The target was a DUF433 domain-containing protein from Ignavibacteria.

Target sequence: MYNYKRITIDPNKMGGVPCIRDLRMPISTIIAMLAEGYDENYILAEHSELEKEDIKEALKFASEQLRYRELPLAI

Starting minibinder: MSEKEERAQYLWNILLEAIALASPGASKEVLRRYYRRAEAIVAKETDPEDRAEQEELLDALGKVIEYLDSPEFEPELERLRILLRRFFRRQRQ

Co-folded model of the target and the binder:
Amino acid sequence: MYNYKRITIDPNKMGGVPCIRDLRMPISTIIAMLAEGYDENYILAEHSELEKEDIKEALKFASEQLRYRELPLAI
Amino acid sequence: MSEKEERAQYLWNILLEAIALASPGASKEVLRRYYRRAEAIVAKETDPEDRAEQEELLDALGKVIEYLDSPEFEPELERLRILLRRFFRRQRQ
């Protein structure tokens, strides 16, 4: 498994979903912001606790998770 | 970060993710799970003005779910986006 230094999984935090460092910021929330059209600069300006490398690691983590998961597909 | 601020952050996370998932063909069941998680957080808010704002957010999400397959979907989703941006800005004052 790849080493993600900026991602934590704590069963007592945010229901155990992967989060950025010690923040209450799930990886899924970062993906949702991007899906809503927020670019990297806007995200960093609105969330001063986040760093550029946090967003990069979130995307890499999400990519790896999708590679190793079976997803239902509509035919 | 205070307990109140942490709840507001969690509520914002839930509603933003619900907005991103809401689209034609989305699952009402999945969106209702987001609604219930948000509802549980709103129930913990004791300040009347903050509670009323958070209940308005919850109502907006409820309408998005109700009208998911209807012409009202797009205006209801936009209303939720606007309310959520206002909520986010207020928690940072």

All structures and binding outcomes described here were computed, and none was checked by experiment.

## Trial 1: L16M

The first change was L16M, in helix 1 of the binder, where leucine rested against the target's A32 and M33. With L16M, the binder was predicted to bind more avidly, and it became the incumbent, the design on which further changes were made.

Methionine kept those contacts and also reached the target's T29, E36 and Y38, probably because its longer, unbranched chain could follow the surface. Elsewhere, binder M1 met target R24, binder N13 met target P26, and binder R89 formed a salt bridge with target E46.

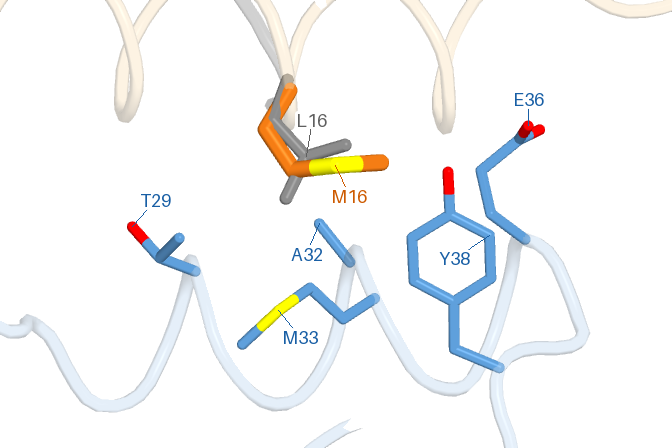
L16M beside target T29, A32, M33, E36 and Y38, with the old side chain in gray, the new one in orange and the target's residues in blue. Dashes in these pictures mark polar contacts in a single prediction; the text goes by what most predictions agree on, which may be fewer bonds.

## Trial 2: E6R

E6R reversed the charge of a helix 1 glutamate that lay against the target's R24 in a salt bridge. Predicted engagement of the target waned sharply, and the incumbent stood. The new arginine still touched R24, so the likely cause was repulsion between like charges where there had been attraction. Binder M1 also lost contact with R24.

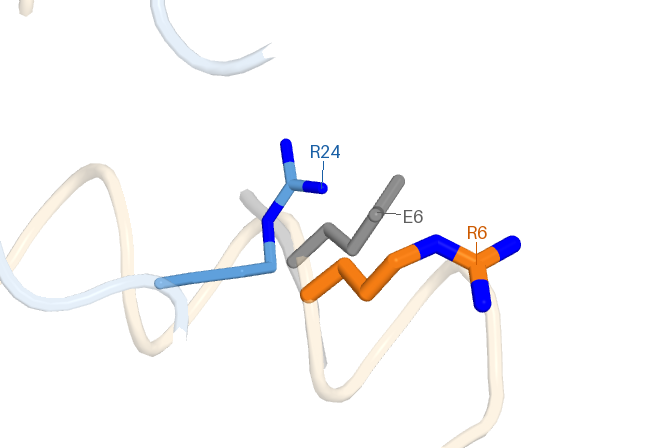
E6R beside the target's R24.

## Trial 3: E6W

E6W replaced the same glutamate, the partner of target R24, with a large aromatic residue. When it came to this change, modelled binding got much worse, and E6 was retained. Tryptophan leaned on R24 without pairing with its charge, while binder M1, N13 and E17 lost contact with target R24, P26 and A32, respectively. Together, the trials at position 6 suggested that negative charge mattered more than contact alone.

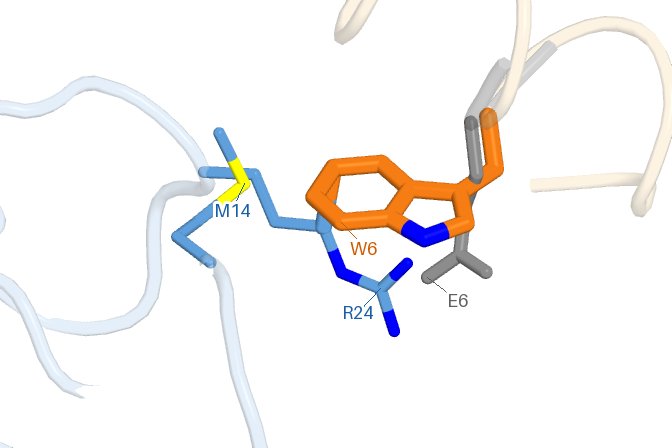
E6W with the target's M14 and R24.

## Trial 4: R85F

In helix 4, R85F replaced an arginine that only grazed the target's Y38 and Y42. With R85F, the binder was expected to bind far less avidly, and the change was dropped. The variant could not be placed reliably on the target. Arginine's faint contacts did not explain so large an effect, although its polarity may have suited this acidic part of the target.

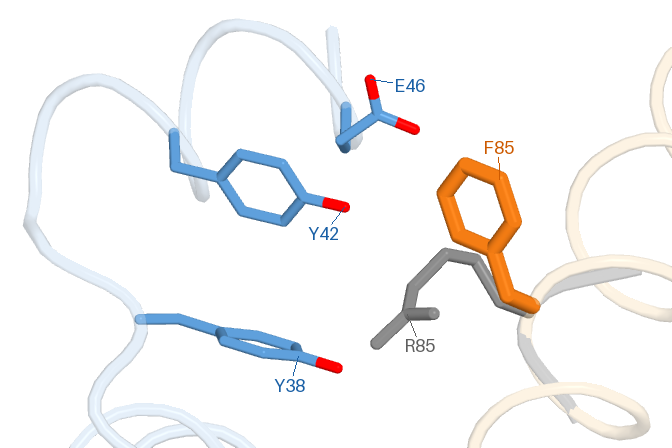
R85F, laid onto the earlier design's pose, with target Y38, Y42 and E46.

## Trial 5: M16P

M16P put proline into helix 1 in place of the methionine touching target T29, A32, M33, E36 and Y38. Computed engagement fell steeply, so methionine stayed. No dependable bound arrangement emerged. Proline lacks the backbone amide hydrogen that a helix uses for hydrogen bonding, and it probably distorted helix 1 as well as shortening the side chain.

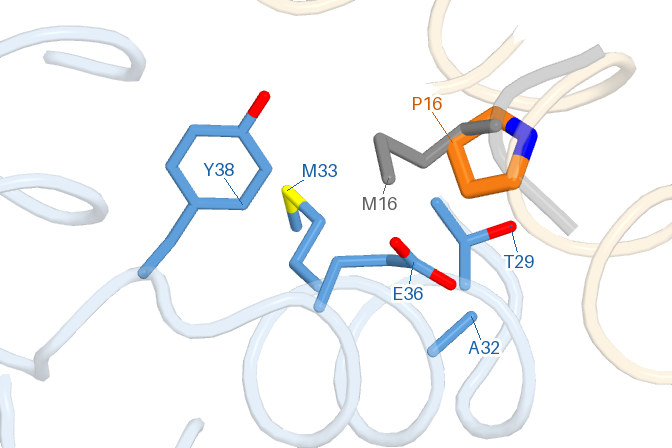
M16P with target T29, A32, M33, E36 and Y38.

## Trial 6: L77K

L77K altered a helix 4 leucine that had no consistent contact with the target. Here predicted binding got better, and the variant became the incumbent, carrying L16M and L77K. Lysine formed a salt bridge with target E36, which had been paired with binder R81 from the start. The added attraction apparently outweighed the loss of contact between binder M1 and target R24.

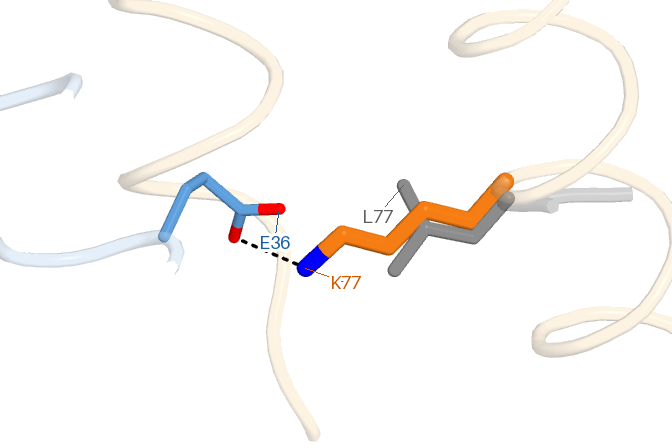
L77K beside the target's E36.

## Trial 7: M16L

M16L restored the original leucine where methionine spanned target T29, A32, M33, E36 and Y38. With this reversal, the binder was predicted to bind much less avidly, and the incumbent was kept.

Leucine touched only M33. Binder R85 gained a hydrogen bond to target Y42, but binder F88 lost its contact with target E46. As in the first trial, methionine's reach and flexibility seemed to supply something that hydrophobicity alone did not.

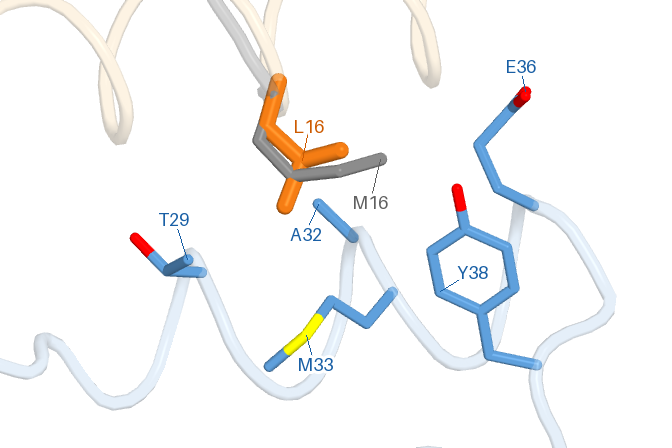
M16L with target T29, A32, M33, E36 and Y38.

## Trial 8: R92T

Near the end of helix 4, R92T replaced an arginine that formed a salt bridge with target E49. Engagement by this variant weakened greatly in the prediction, and R92 remained. Threonine made no lasting contact with the target, and binder N13 no longer rested on target T29. A short, neutral side chain presumably lacked both the reach and the charge to engage the acidic surface.

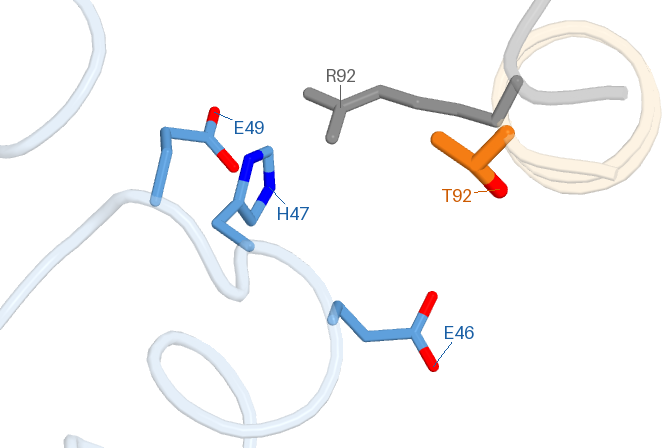
R92T with the target's E46, H47 and E49.

## Trial 9: R89F

R89F exchanged another helix 4 arginine, the salt-bridge partner of target E46, for phenylalanine. In this case computed binding got far worse, and the change was discarded. The ring merely brushed E46. Loss of the ion pair was the likely cause, since a nonpolar ring offers little to a carboxylate.

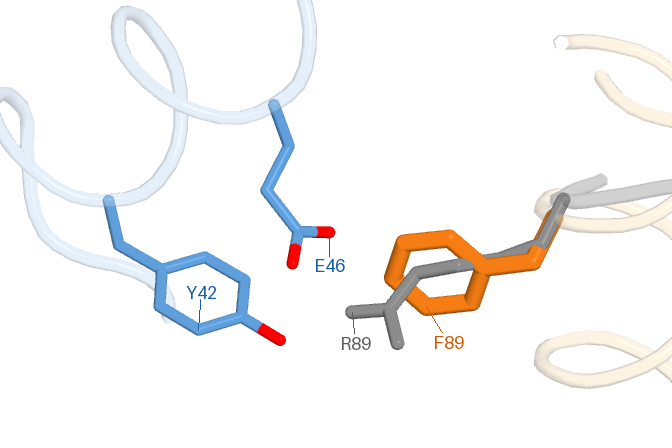
R89F with the target's Y42 and E46.

## Trial 10: N13D and R85V

N13D and R85V were made together. In helix 1, N13 had donated a hydrogen bond to the backbone of target R24 and touched P26 and T29, while R85 in helix 4 had skimmed target Y38 and Y42. With both changes, the binder was expected to bind far less avidly, and neither was kept.

The prediction gave no trustworthy placement on the target. Charged aspartate cannot donate asparagine's hydrogen bond, and valine is nonpolar and poorly suited to helices. Either could have contributed, but the trial did not separate them.

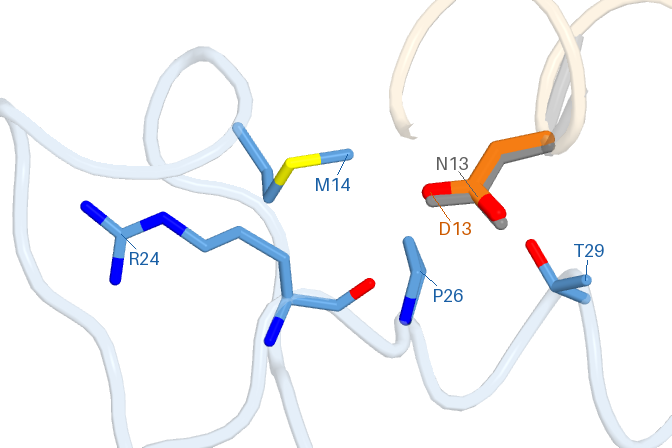
N13D, with the variant laid onto the earlier design's pose, near target M14, R24, P26 and T29.

## Trial 11: A20M

A20M enlarged a helix 1 alanine that sat against target A32. Modelled engagement of the target waned, and alanine was retained. Methionine still touched only A32. Binder W12 gained contact with target M25, but binder E17 lost its own with A32, suggesting that the extra bulk disturbed a close fit without finding a new partner.

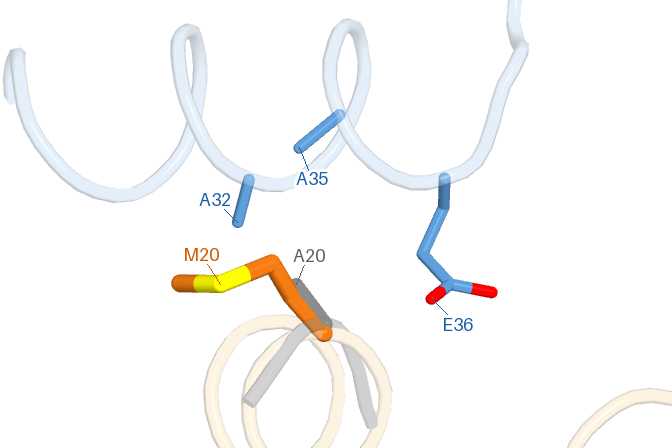
A20M with the target's A32, A35 and E36.

## Trial 12: R85H

R85H placed histidine at the helix 4 position where arginine lightly touched target Y38 and Y42. For this change, predicted binding stayed about where it was, and the incumbent kept R85.

Histidine formed a hydrogen bond with target E46, and binder M1 and W12 gained contacts with target R24 and M25, respectively, to no clear net benefit. Set beside the phenylalanine variant, and less conclusively the valine one, the result suggested that position 85 preferred a polar side chain.

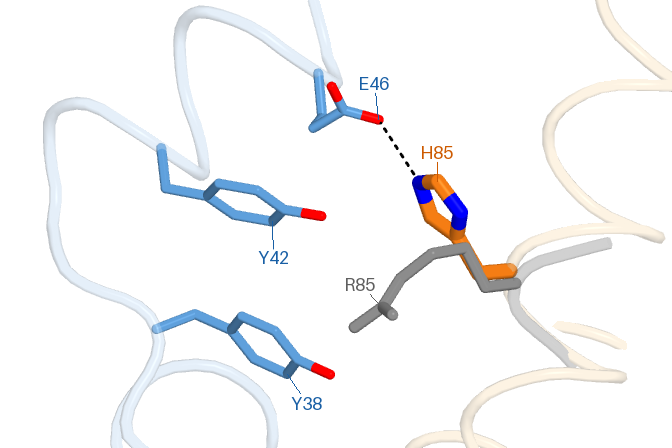
R85H with the target's Y38, Y42 and E46.

## Trial 13: E17W

E17W replaced a helix 1 glutamate that lay against target S28, T29 and A32 and made hydrogen bonds to S28 and T29, including the T29 backbone. With E17W, the binder was predicted to bind far less avidly, and the change was rejected. No convincing bound pose was found. Tryptophan probably could not stand in for the carboxylate as a hydrogen-bond acceptor, and its bulk may have crowded the site.

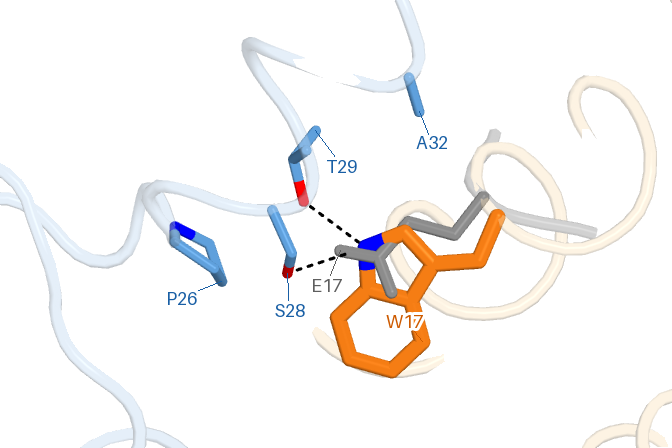
E17W with target P26, S28, T29 and A32.

## Trial 14: N13I and F88H

This trial combined N13I in helix 1 with F88H in helix 4. Asparagine had hydrogen-bonded to the backbone of target R24 and touched P26 and T29, and phenylalanine had rested on target E46 and H47. Predicted engagement intensified, and both changes joined L16M and L77K in the incumbent.

Isoleucine touched only P26. Histidine stayed against H47 and added a hydrogen bond to the E46 backbone, and binder W12 gained contact with target M25. A nonpolar match with proline and a ring able to donate a hydrogen bond were both plausible benefits, but neither change could be credited alone.

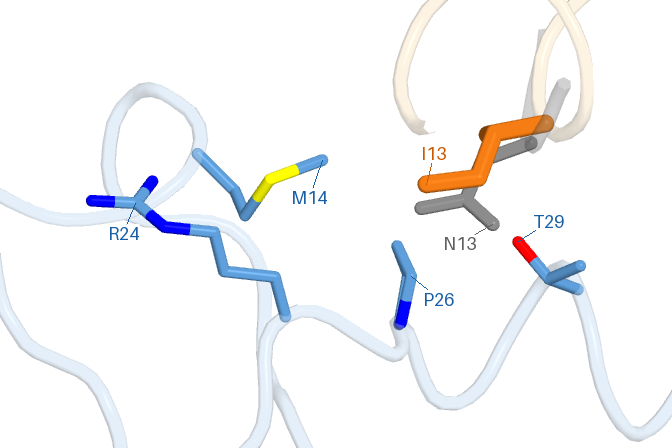
N13I with target M14, R24, P26 and T29.

## Trial 15: I13H

I13H replaced the newly installed isoleucine, which rested on target P26. When it came to I13H, computed binding got worse, and isoleucine stayed.

Histidine nevertheless touched target M14, M25, P26 and T29, with hydrogen bonds to T29 and the R24 backbone. Binder Q9 shifted its hydrogen bond from that backbone to the R24 side chain, and binder W12 lost contact with M25. Disturbing these neighbors and stripping water from a polar ring may have cost more than the added contacts returned.

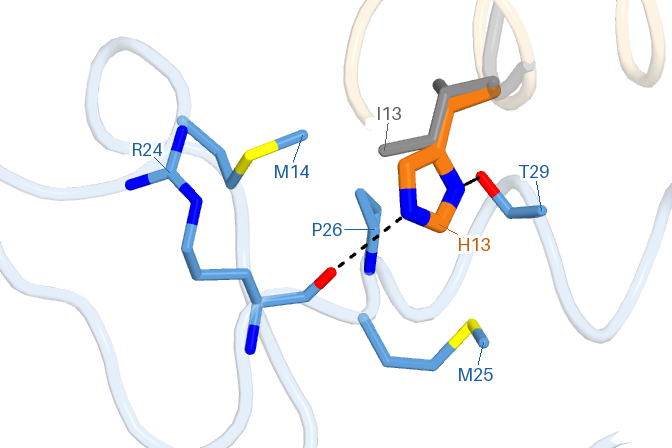
I13H with target M14, R24, M25, P26 and T29.

## Trial 16: I19Q

I19Q made a polar substitution for a helix 1 isoleucine that leaned on target E36. With I19Q, the binder was expected to bind about as before, and the incumbent was unchanged. Glutamine also lay against E36, although binder M16 lost contact with target T29 and E36. Position 19 thus appeared not to require a hydrophobic residue.

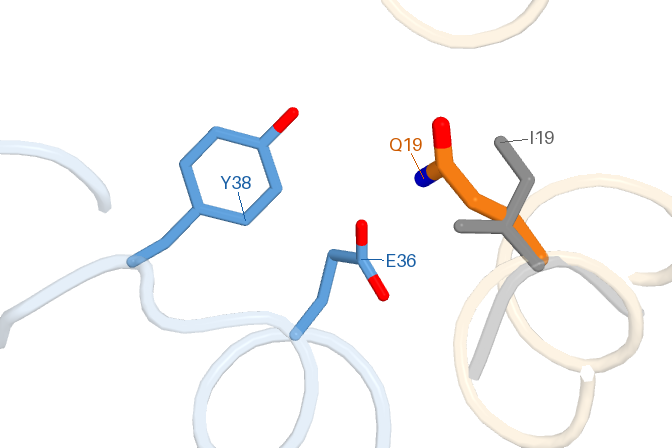
I19Q with the target's E36 and Y38.

## Trial 17: A20V

A20V introduced a branched side chain where alanine met target A32. Engagement by the variant declined steeply in the prediction, and A20 was kept. Valine touched both A32 and E36, but binder M16 lost target T29 and E36, and binder E17 no longer nestled against target S28. As with methionine, added bulk probably spoiled the close approach of helix 1, and branching next to the backbone may have been harder to accommodate than a flexible chain.

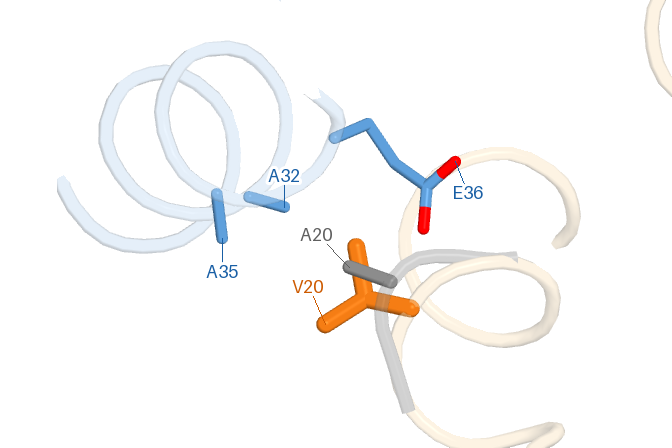
A20V with the target's A32, A35 and E36.

## Trial 18: M16R and R89K

M16R was paired with R89K. In the incumbent, M16 touched target T29, M33, E36 and Y38, and R89 formed a salt bridge with target E46. For this pair, modelled binding got far worse, and neither change was carried forward.

The variant's position on the target was left uncertain. Arginine may have forced a charge into a site suited to methionine, and lysine, though still positive, may have paired less well with E46. Their separate effects remained unknown.

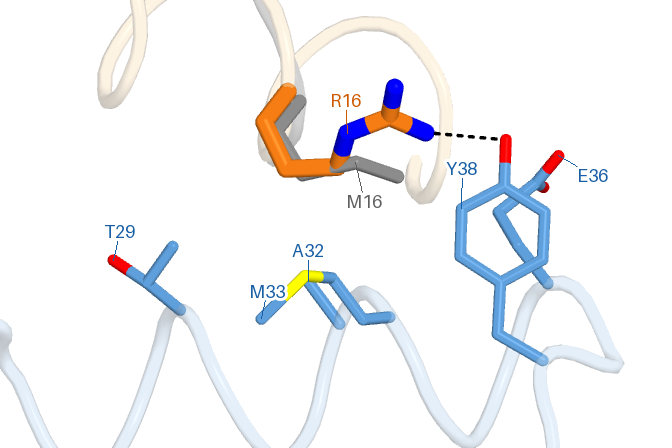
M16R with target T29, A32, M33, E36 and Y38.

## The final design

The best design overall was the incumbent from trial 14, carrying N13I, L16M, L77K and F88H. It was predicted to bind far better than the starting design, with a confidently modelled interface.

Final sequence: MSEKEERAQYLWIILMEAIALASPGASKEVLRRYYRRAEAIVAKETDPEDRAEQEELLDALGKVIEYLDSPEFEPEKERLRILLRRFHRRQRQ

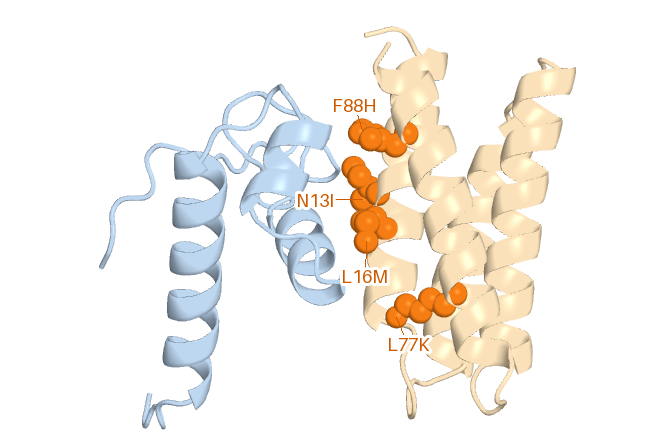
The whole final complex, with the target in pale blue, the binder in pale orange and the side chains that differ from the start as orange spheres.

Along binder helix 1, the predictions favored glutamate at position 6 to pair with target R24, flexible methionine at 16 to lie across target M33 and its neighbors, and glutamate at 17 to accept hydrogen bonds from target S28 and T29. Small alanine suited position 20, opposite target A32, while position 19 accepted isoleucine or glutamine. Binder Y10 rested on target M14, and binder W12 on target M25, T29, M33 and H47, but neither was varied.

Along helix 4, the predictions favored positive side chains facing the target's glutamates: K77 joined the unvaried R81 at target E36, and R89 paired with target E46. Binder R92 bridged to target E49 earlier on and met the E46 backbone in the final design. Position 85 accepted arginine or histidine, and histidine at 88 was favored in combination with isoleucine at 13.

The predictions argued against removing the salt bridges, enlarging position 20, putting leucine or proline at 16, and placing large hydrophobic rings at 6, 17, 85 or 89. Extra contacts were not enough, as histidine at 13 showed: the favored side chains appeared to match the target's local chemistry while leaving room for their neighbors.